Substitutions in a nanobody designed against RadB

The target is the DNA repair and recombination protein RadB from Candidatus Bathyarchaeota archaeon.

Target sequence: MHINFSECLTTQFIPTGCSKLDELLGGGIPLGRLTLIYGEAGSGKTTIALQASVSAARMGFKVLYLDCDRRIPVERLKAFAQKDFDEVSSRVIVSRPESFSEQTMIIESLPRIIPKGLGLVVVDSITSLYREAISIGEPFTLNWEFNRQIALLKESAITRNIAVLIVSQVRAAIESGGVEPVARRIMVYWSDIVVELSRTGRPGVVLCVVRKGGTPGRFYAYISDRGLTYTEI

Starting nanobody, numbered sequentially along the chain: EVQLVESGGGVVQPGGSLRLSCAASGSISGVALMAWYRQAPGKQRELVALIYSDGGTNSADSVKGRFTISRVNAKDTVYLQMNSLRPEDTALYYCYMLKLKGNYLPSYWGQGTLVTVSS

Co-folded model of the target and the binder:
Amino acid sequence: MHINFSECLTTQFIPTGCSKLDELLGGGIPLGRLTLIYGEAGSGKTTIALQASVSAARMGFKVLYLDCDRRIPVERLKAFAQKDFDEVSSRVIVSRPESFSEQTMIIESLPRIIPKGLGLVVVDSITSLYREAISIGEPFTLNWEFNRQIALLKESAITRNIAVLIVSQVRAAIESGGVEPVARRIMVYWSDIVVELSRTGRPGVVLCVVRKGGTPGRFYAYISDRGLTYTEI
Amino acid sequence: EVQLVESGGGVVQPGGSLRLSCAASGSISGVALMAWYRQAPGKQRELVALIYSDGGTNSADSVKGRFTISRVNAKDTVYLQMNSLRPEDTALYYCYMLKLKGNYLPSYWGQGTLVTVSS
Repeated sequence: MHINFSECLTTQFIPTGCSKLDELLGGGIPLGRLTLIYGEAGSGKTTIALQASVSAARMGFKVLYLDCDRRIPVERLKAFAQKDFDEVSSRVIVSRPESFSEQTMIIESLPRIIPKGLGLVVVDSITSLYREAISIGEPFTLNWEFNRQIALLKESAITRNIAVLIVSQVRAAIESGGVEPVARRIMVYWSDIVVELSRTGRPGVVLCVVRKGGTPGRFYAYISDRGLTYTEI
Repeated sequence: EVQLVESGGGVVQPGGSLRLSCAASGSISGVALMAWYRQAPGKQRELVALIYSDGGTNSADSVKGRFTISRVNAKDTVYLQMNSLRPEDTALYYCYMLKLKGNYLPSYWGQGTLVTVSS
């Protein structure tokens, strides 16, 4: 009898619940890797993160959700979990750092504070507190810290075999001539997978582009308060 | 709800020493992370030192070798020993605790204790 032992032990996936996204990802958000979700406001980034959190919890994993924007009310989690809410909520741990320094300290401390059975860490949004700190602080020091914490997140993903999902919003400056933030370069450099979300001209319809090496995959999806669903229209 | 109360701040000359205390209203046994932060006038709050339940510590580069964090779980107290104080250490010093409460990982902050290093 031959079992592909390395595939069973080194690549598990947390389904996003969107069939086309999971297909392009090779099964879902991979354990052992760093995934970036990047896109405009209202493009479904948090929707994917919450849907993945519910999926991880249903699989029996604990989830650590760093709610850096303080936007994740219990009612949003309940909408995704529905009848499983009590079980799901018991496995989703929410942290709300108030500053970039606190965010950094929590991420540095992950090896010492990770609960047993952790399968997913979400940082949503990884850039909000960083951008706030940059506006009033020392850019070189803060850029170094941002780079370092993302490297630590990737190291945690690999060494602990957990999925790490970082979420970042594109600034509206794209509409005024493009955005090339240092933060984007750092996030893309460290990420094994980049999921880019863009609004379309149709309400509730987004373009999803998945980059994980080779030719990017792309599809349209409908956003609801219950997740993303693939659509050909 | 846990309350954190700092004490031990004051006015000290450069080169002097102070010891800050942070008393918790509940047990700190098993609390994974305790820390000291500081905020100088016009600056952002910054991490000074942290301590884990296993006794491991880390300190900011600016205070390394001069400040030592410790915890005495039997007294529910965290300390910051500050030696070789400099004028740039002048700040309001806050105690911090990260403690799991059900399915929520709240941060707890003290009110702060003022340290002034006069030149």

All structures and outcomes here are computed predictions, untested by experiment.

We begin with L105I in the nanobody's CDR3. L105 rests against target S95 and makes a backbone hydrogen bond with V94 in the same strand. This variant is predicted to bind more weakly than the starting design, which remains the reference, meaning the best design so far. Isoleucine keeps the backbone bond but trades S95 for target I93. Its branch next to the backbone may suit this spot less well.

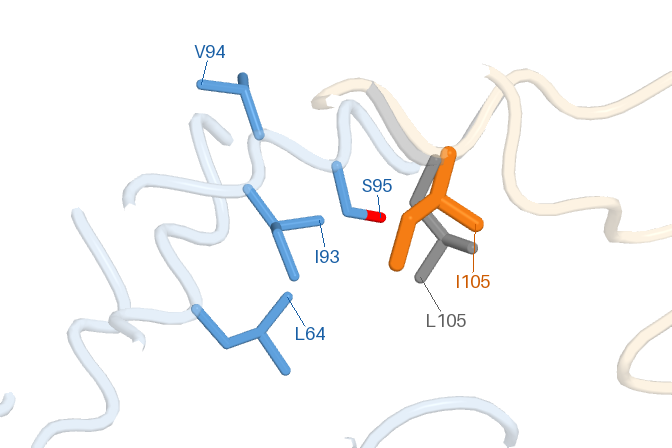
L105I near target I93, V94 and S95, with the old side chain gray, the new one orange and target residues blue. Throughout, dashed lines are the polar contacts of just the one model drawn; the text goes by what most predictions agree on, which may be fewer bonds.

V31L changes a CDR1 residue that has no lasting contact with the target. The substitution is predicted to strengthen binding and joins the reference. Leucine makes no lasting contact either, so any benefit is probably indirect. Nanobody Y52 now reaches target I113 and nanobody Q44 hydrogen-bonds to the backbone of target A133, while nanobody Y37 leaves target M105.

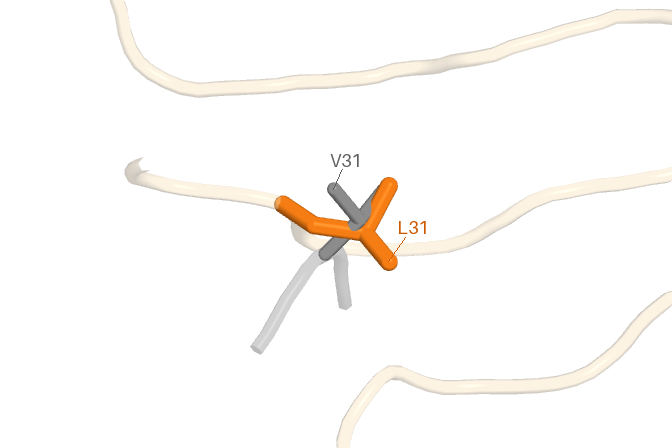
V31L, with no target residue near enough to draw.

In CDR3, Y96M replaces a tyrosine that hydrogen-bonds to E102 and lies against both E102 and M105 on a target helix. The variant is predicted to bind worse than the reference. Methionine still touches both residues, but it has no hydroxyl to offer the carboxylate, which likely explains the loss.

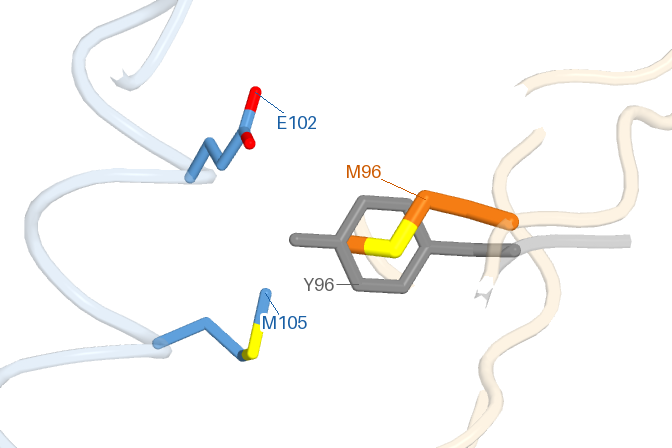
Y96M with target E102 and M105.

A32T alters a CDR1 alanine that sits against target I113. Binding is predicted to weaken. Threonine has no steady contact with the target, and nanobody Y52 also loses I113. A polar, branched side chain may be a poor neighbor for this hydrophobic residue.

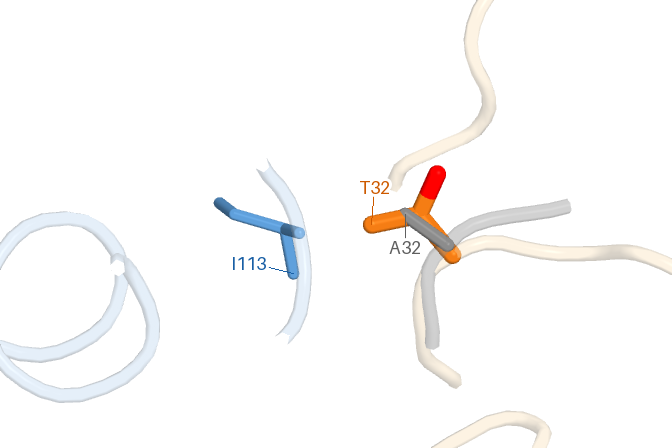
A32T with target I113.

Y52Q lies in CDR2, where the tyrosine hydrogen-bonds to target S109 and covers S109, R112 and I113. The resulting nanobody is predicted to bind more weakly. Glutamine preserves the hydrogen bond but packs only against R112. Although new contacts appear elsewhere, they seem not to make up for the surface the ring covered.

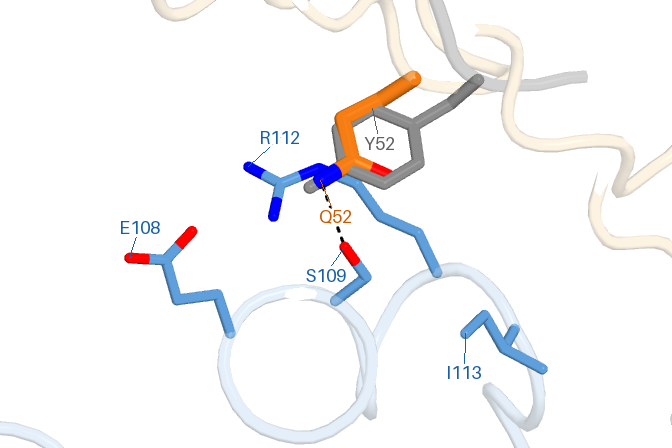
Y52Q with target S109, R112 and I113.

Y96W returns to the nanobody tyrosine that engages target E102 and M105. This variant is predicted to bind much worse. Tryptophan retains M105 alone, and nanobody Y52 loses both its bond to target S109 and its contact with I113. Nanobody W109 picks up a hydrogen bond to E102, apparently a poor replacement. The larger ring may shift the interface in addition to removing the hydroxyl.

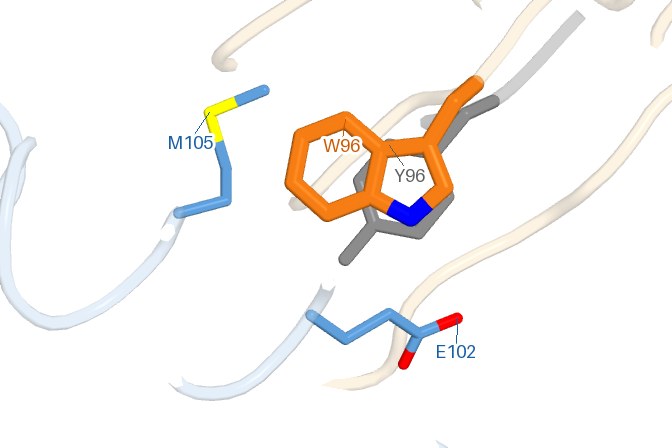
Y96W with target E102 and M105.

L98A shortens a CDR3 leucine that only grazes target I106 and I113. It is predicted to weaken binding greatly. Alanine has no stable target contact, and nanobody Y52 again gives up its S109 bond and its hold on I113. The leucine may fill space that keeps its neighbors in position, so a residue with little direct contact can still matter.

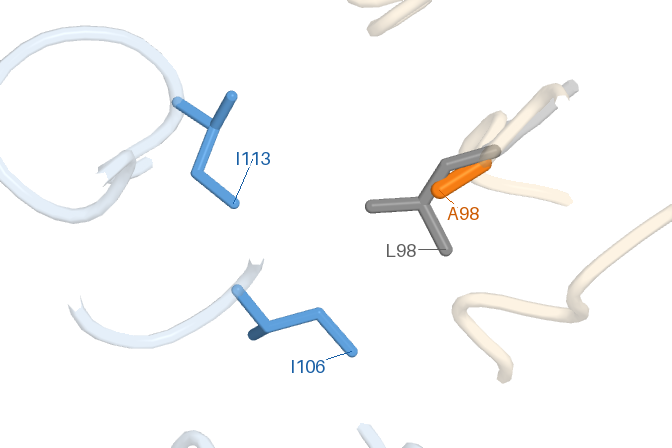
L98A with target I106 and I113.

Further along CDR3, S107Y replaces a serine that hydrogen-bonds to target E102. The variant is predicted to bind far more weakly. Tyrosine reaches other partners, hydrogen-bonding to target R70 and E98 and leaning on E98. However, the serine's bond to E102 is gone, as is the one from nanobody Y96. Disturbing that arrangement plausibly costs more than the new bonds return.

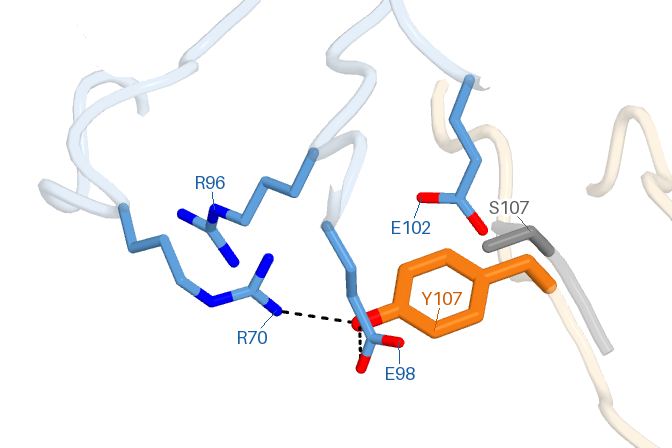
S107Y with target R70, E98 and E102.

S107D puts aspartate in place of the same serine, the partner of target E102. Here the nanobody is predicted to bind much worse than the reference. The new carboxylate sits close to that of E102, where repulsion is expected, and nanobody Y96 loses both its bond and its packing with E102. Both substitutions at 107 thus disturb Y96, suggesting that a small, neutral hydrogen-bond donor fits best.

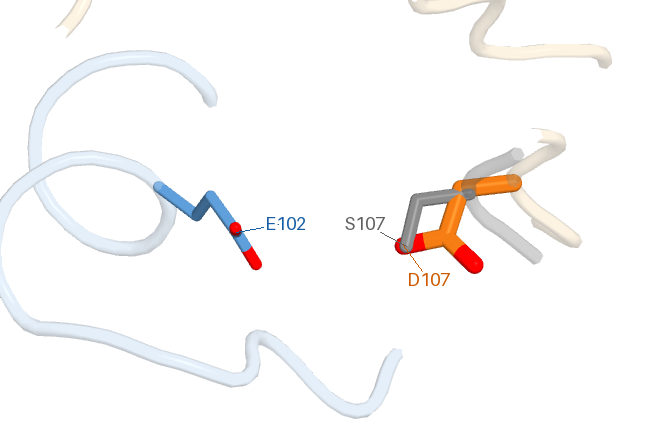
S107D with target E102.

D54I changes the CDR2 aspartate that forms a salt bridge with target R112. This substitution is predicted to weaken binding. Isoleucine lies against the arginine but cannot pair with its charge, and that pairing appears to be worth more than nonpolar contact.

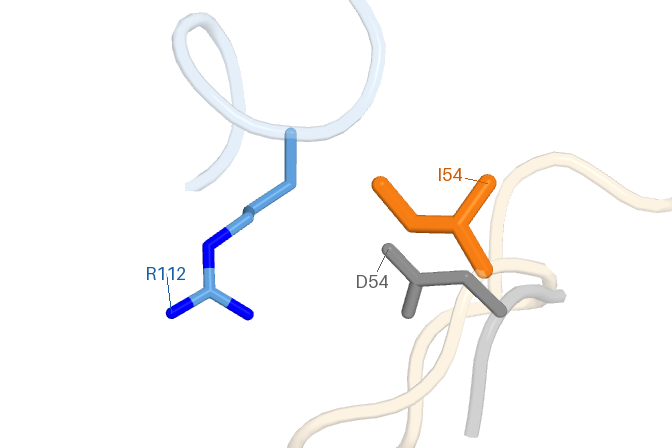
D54I with target R112.

L105F revisits the nanobody leucine that touches target S95 and bonds to the V94 backbone. The variant is predicted to bind worse. Phenylalanine keeps both interactions and adds target I93 and I113, so the contacts do not explain the result. Touching more of the target does not guarantee a better prediction.

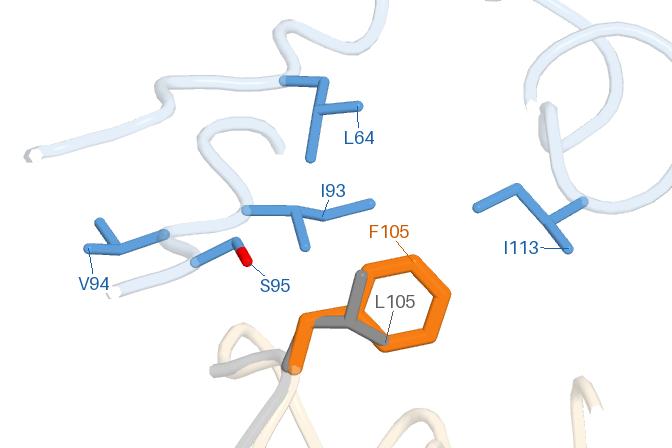
L105F with target I93, V94, S95 and I113.

With Y52H, histidine replaces the nanobody tyrosine that bonds to target S109 and spans S109, R112 and I113. Binding is predicted to weaken sharply. The smaller ring still meets S109 and R112 but loses I113 and the hydrogen bond. Glutamine kept that bond and suffered less, which suggests the bond matters.

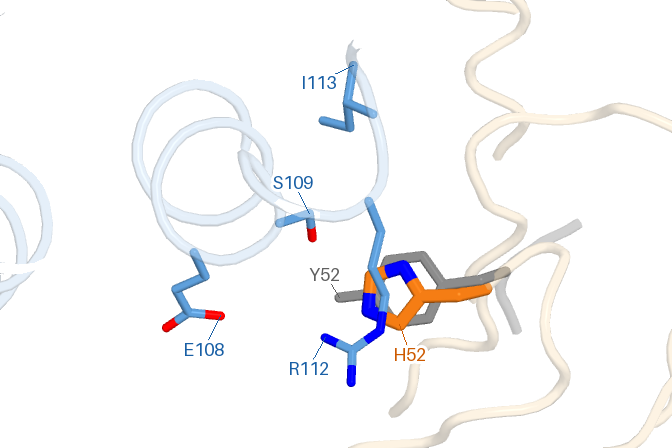
Y52H with target S109, R112 and I113.

L50F enlarges a CDR2 leucine that rests on target M105. This variant is predicted to bind far more weakly. Phenylalanine still touches M105, but nanobody Y52 loses its S109 bond and its I113 contact, and nanobody Q44 loses its bond to target A133. The ring may be too bulky to let the surrounding residues settle.

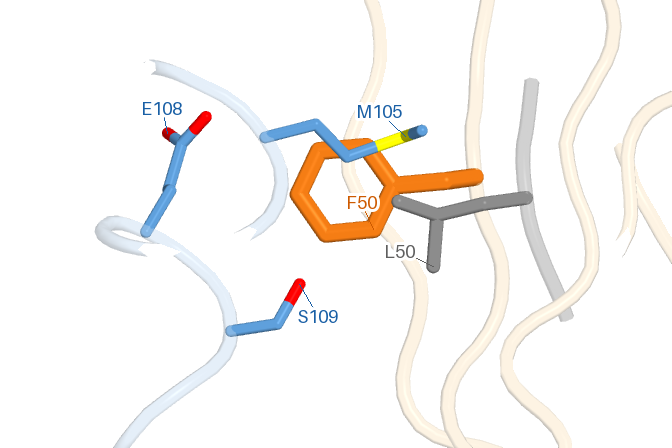
L50F with target M105, E108 and S109.

Y52W places a larger ring where the nanobody tyrosine meets target S109, R112 and I113. The substitution is predicted to weaken binding. Tryptophan keeps the hydrogen bond to S109 and the packing on S109 and R112, but misses I113. Every replacement at 52 loses that contact, so tyrosine's advantage may lie in reaching I113 while also bonding to S109.

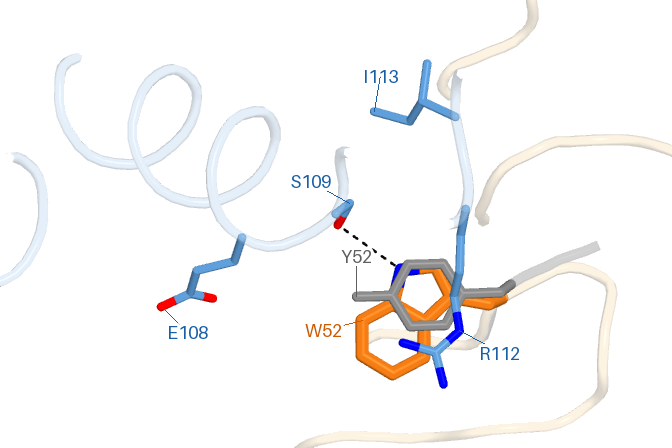
Y52W with target S109, R112 and I113.

Y96F removes just the hydroxyl from the nanobody tyrosine that bonds to target E102 and lies against M105. The variant is predicted to bind much more weakly. The ring still touches both residues, but the hydrogen bond disappears and nanobody L50 loses target M105. This is the clearest sign that the hydroxyl matters, although the contacts leave open why methionine, which also lacks it, costs less.

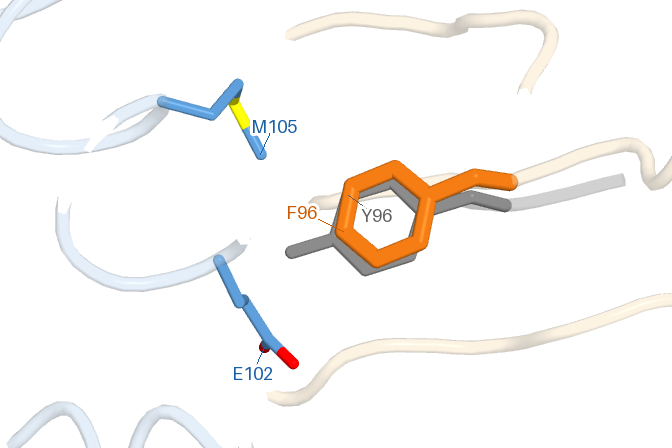
Y96F with target E102 and M105.

A32L lengthens the CDR1 alanine beside target I113. This variant is predicted to bind more tightly and becomes the reference. Leucine maintains the I113 contact, and nanobody L105 adds target I93 while keeping S95. Set beside threonine, the result suggests that a longer, wholly nonpolar side chain fills this hydrophobic spot better.

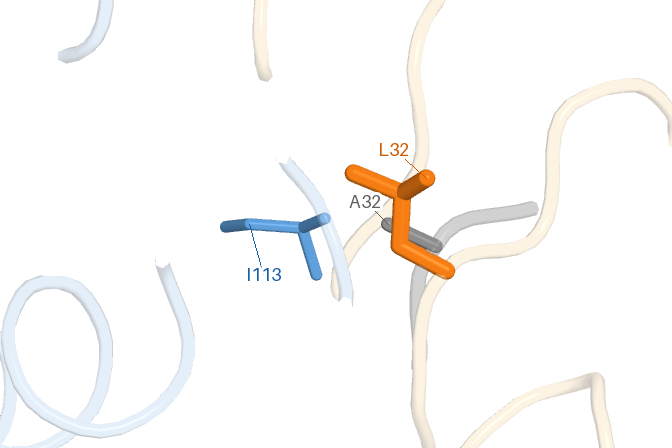
A32L with target I113.

The best design overall carries V31L+A32L and is predicted to bind much more tightly than the starting nanobody, with a confidently modelled interface.

Final sequence: EVQLVESGGGVVQPGGSLRLSCAASGSISGLLLMAWYRQAPGKQRELVALIYSDGGTNSADSVKGRFTISRVNAKDTVYLQMNSLRPEDTALYYCYMLKLKGNYLPSYWGQGTLVTVSS

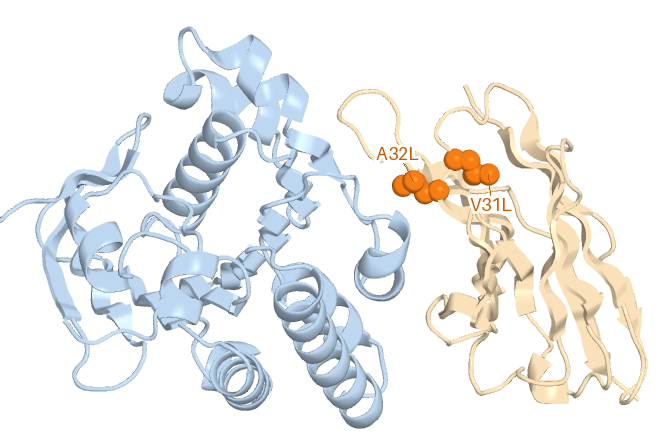
The final complex, with the target pale blue, the nanobody pale orange and the side chains changed by V31L+A32L as orange spheres.

Against RadB, the predictions favor a binder that combines nonpolar packing with well-placed polar partners along the helical surface from target E102 to I113. Target E102 is best served by hydroxyls from nanobody Y96 and S107. Target S109, R112 and I113 suit tyrosine at nanobody position 52, and R112 also favors an acidic partner at 54. Leucine is preferred at 32, against target I113, and at 50, where it joins nanobody L33 and L47 around target M105. It is also favored at 31 and 98, probably in supporting roles.

On the target strand from I93 to S95, the predictions favor leucine at nanobody position 105. Nanobody L100, N103 and Y104 also contact this strand, and Q44 reaches target A133 and I136, but these positions remain unvaried, so their preferences are unknown. The predictions argue against a negative charge next to target E102, losing the hydroxyl at nanobody 96, adding a ring at 50, 105 or 107, placing threonine at 32, and trimming 98 to alanine.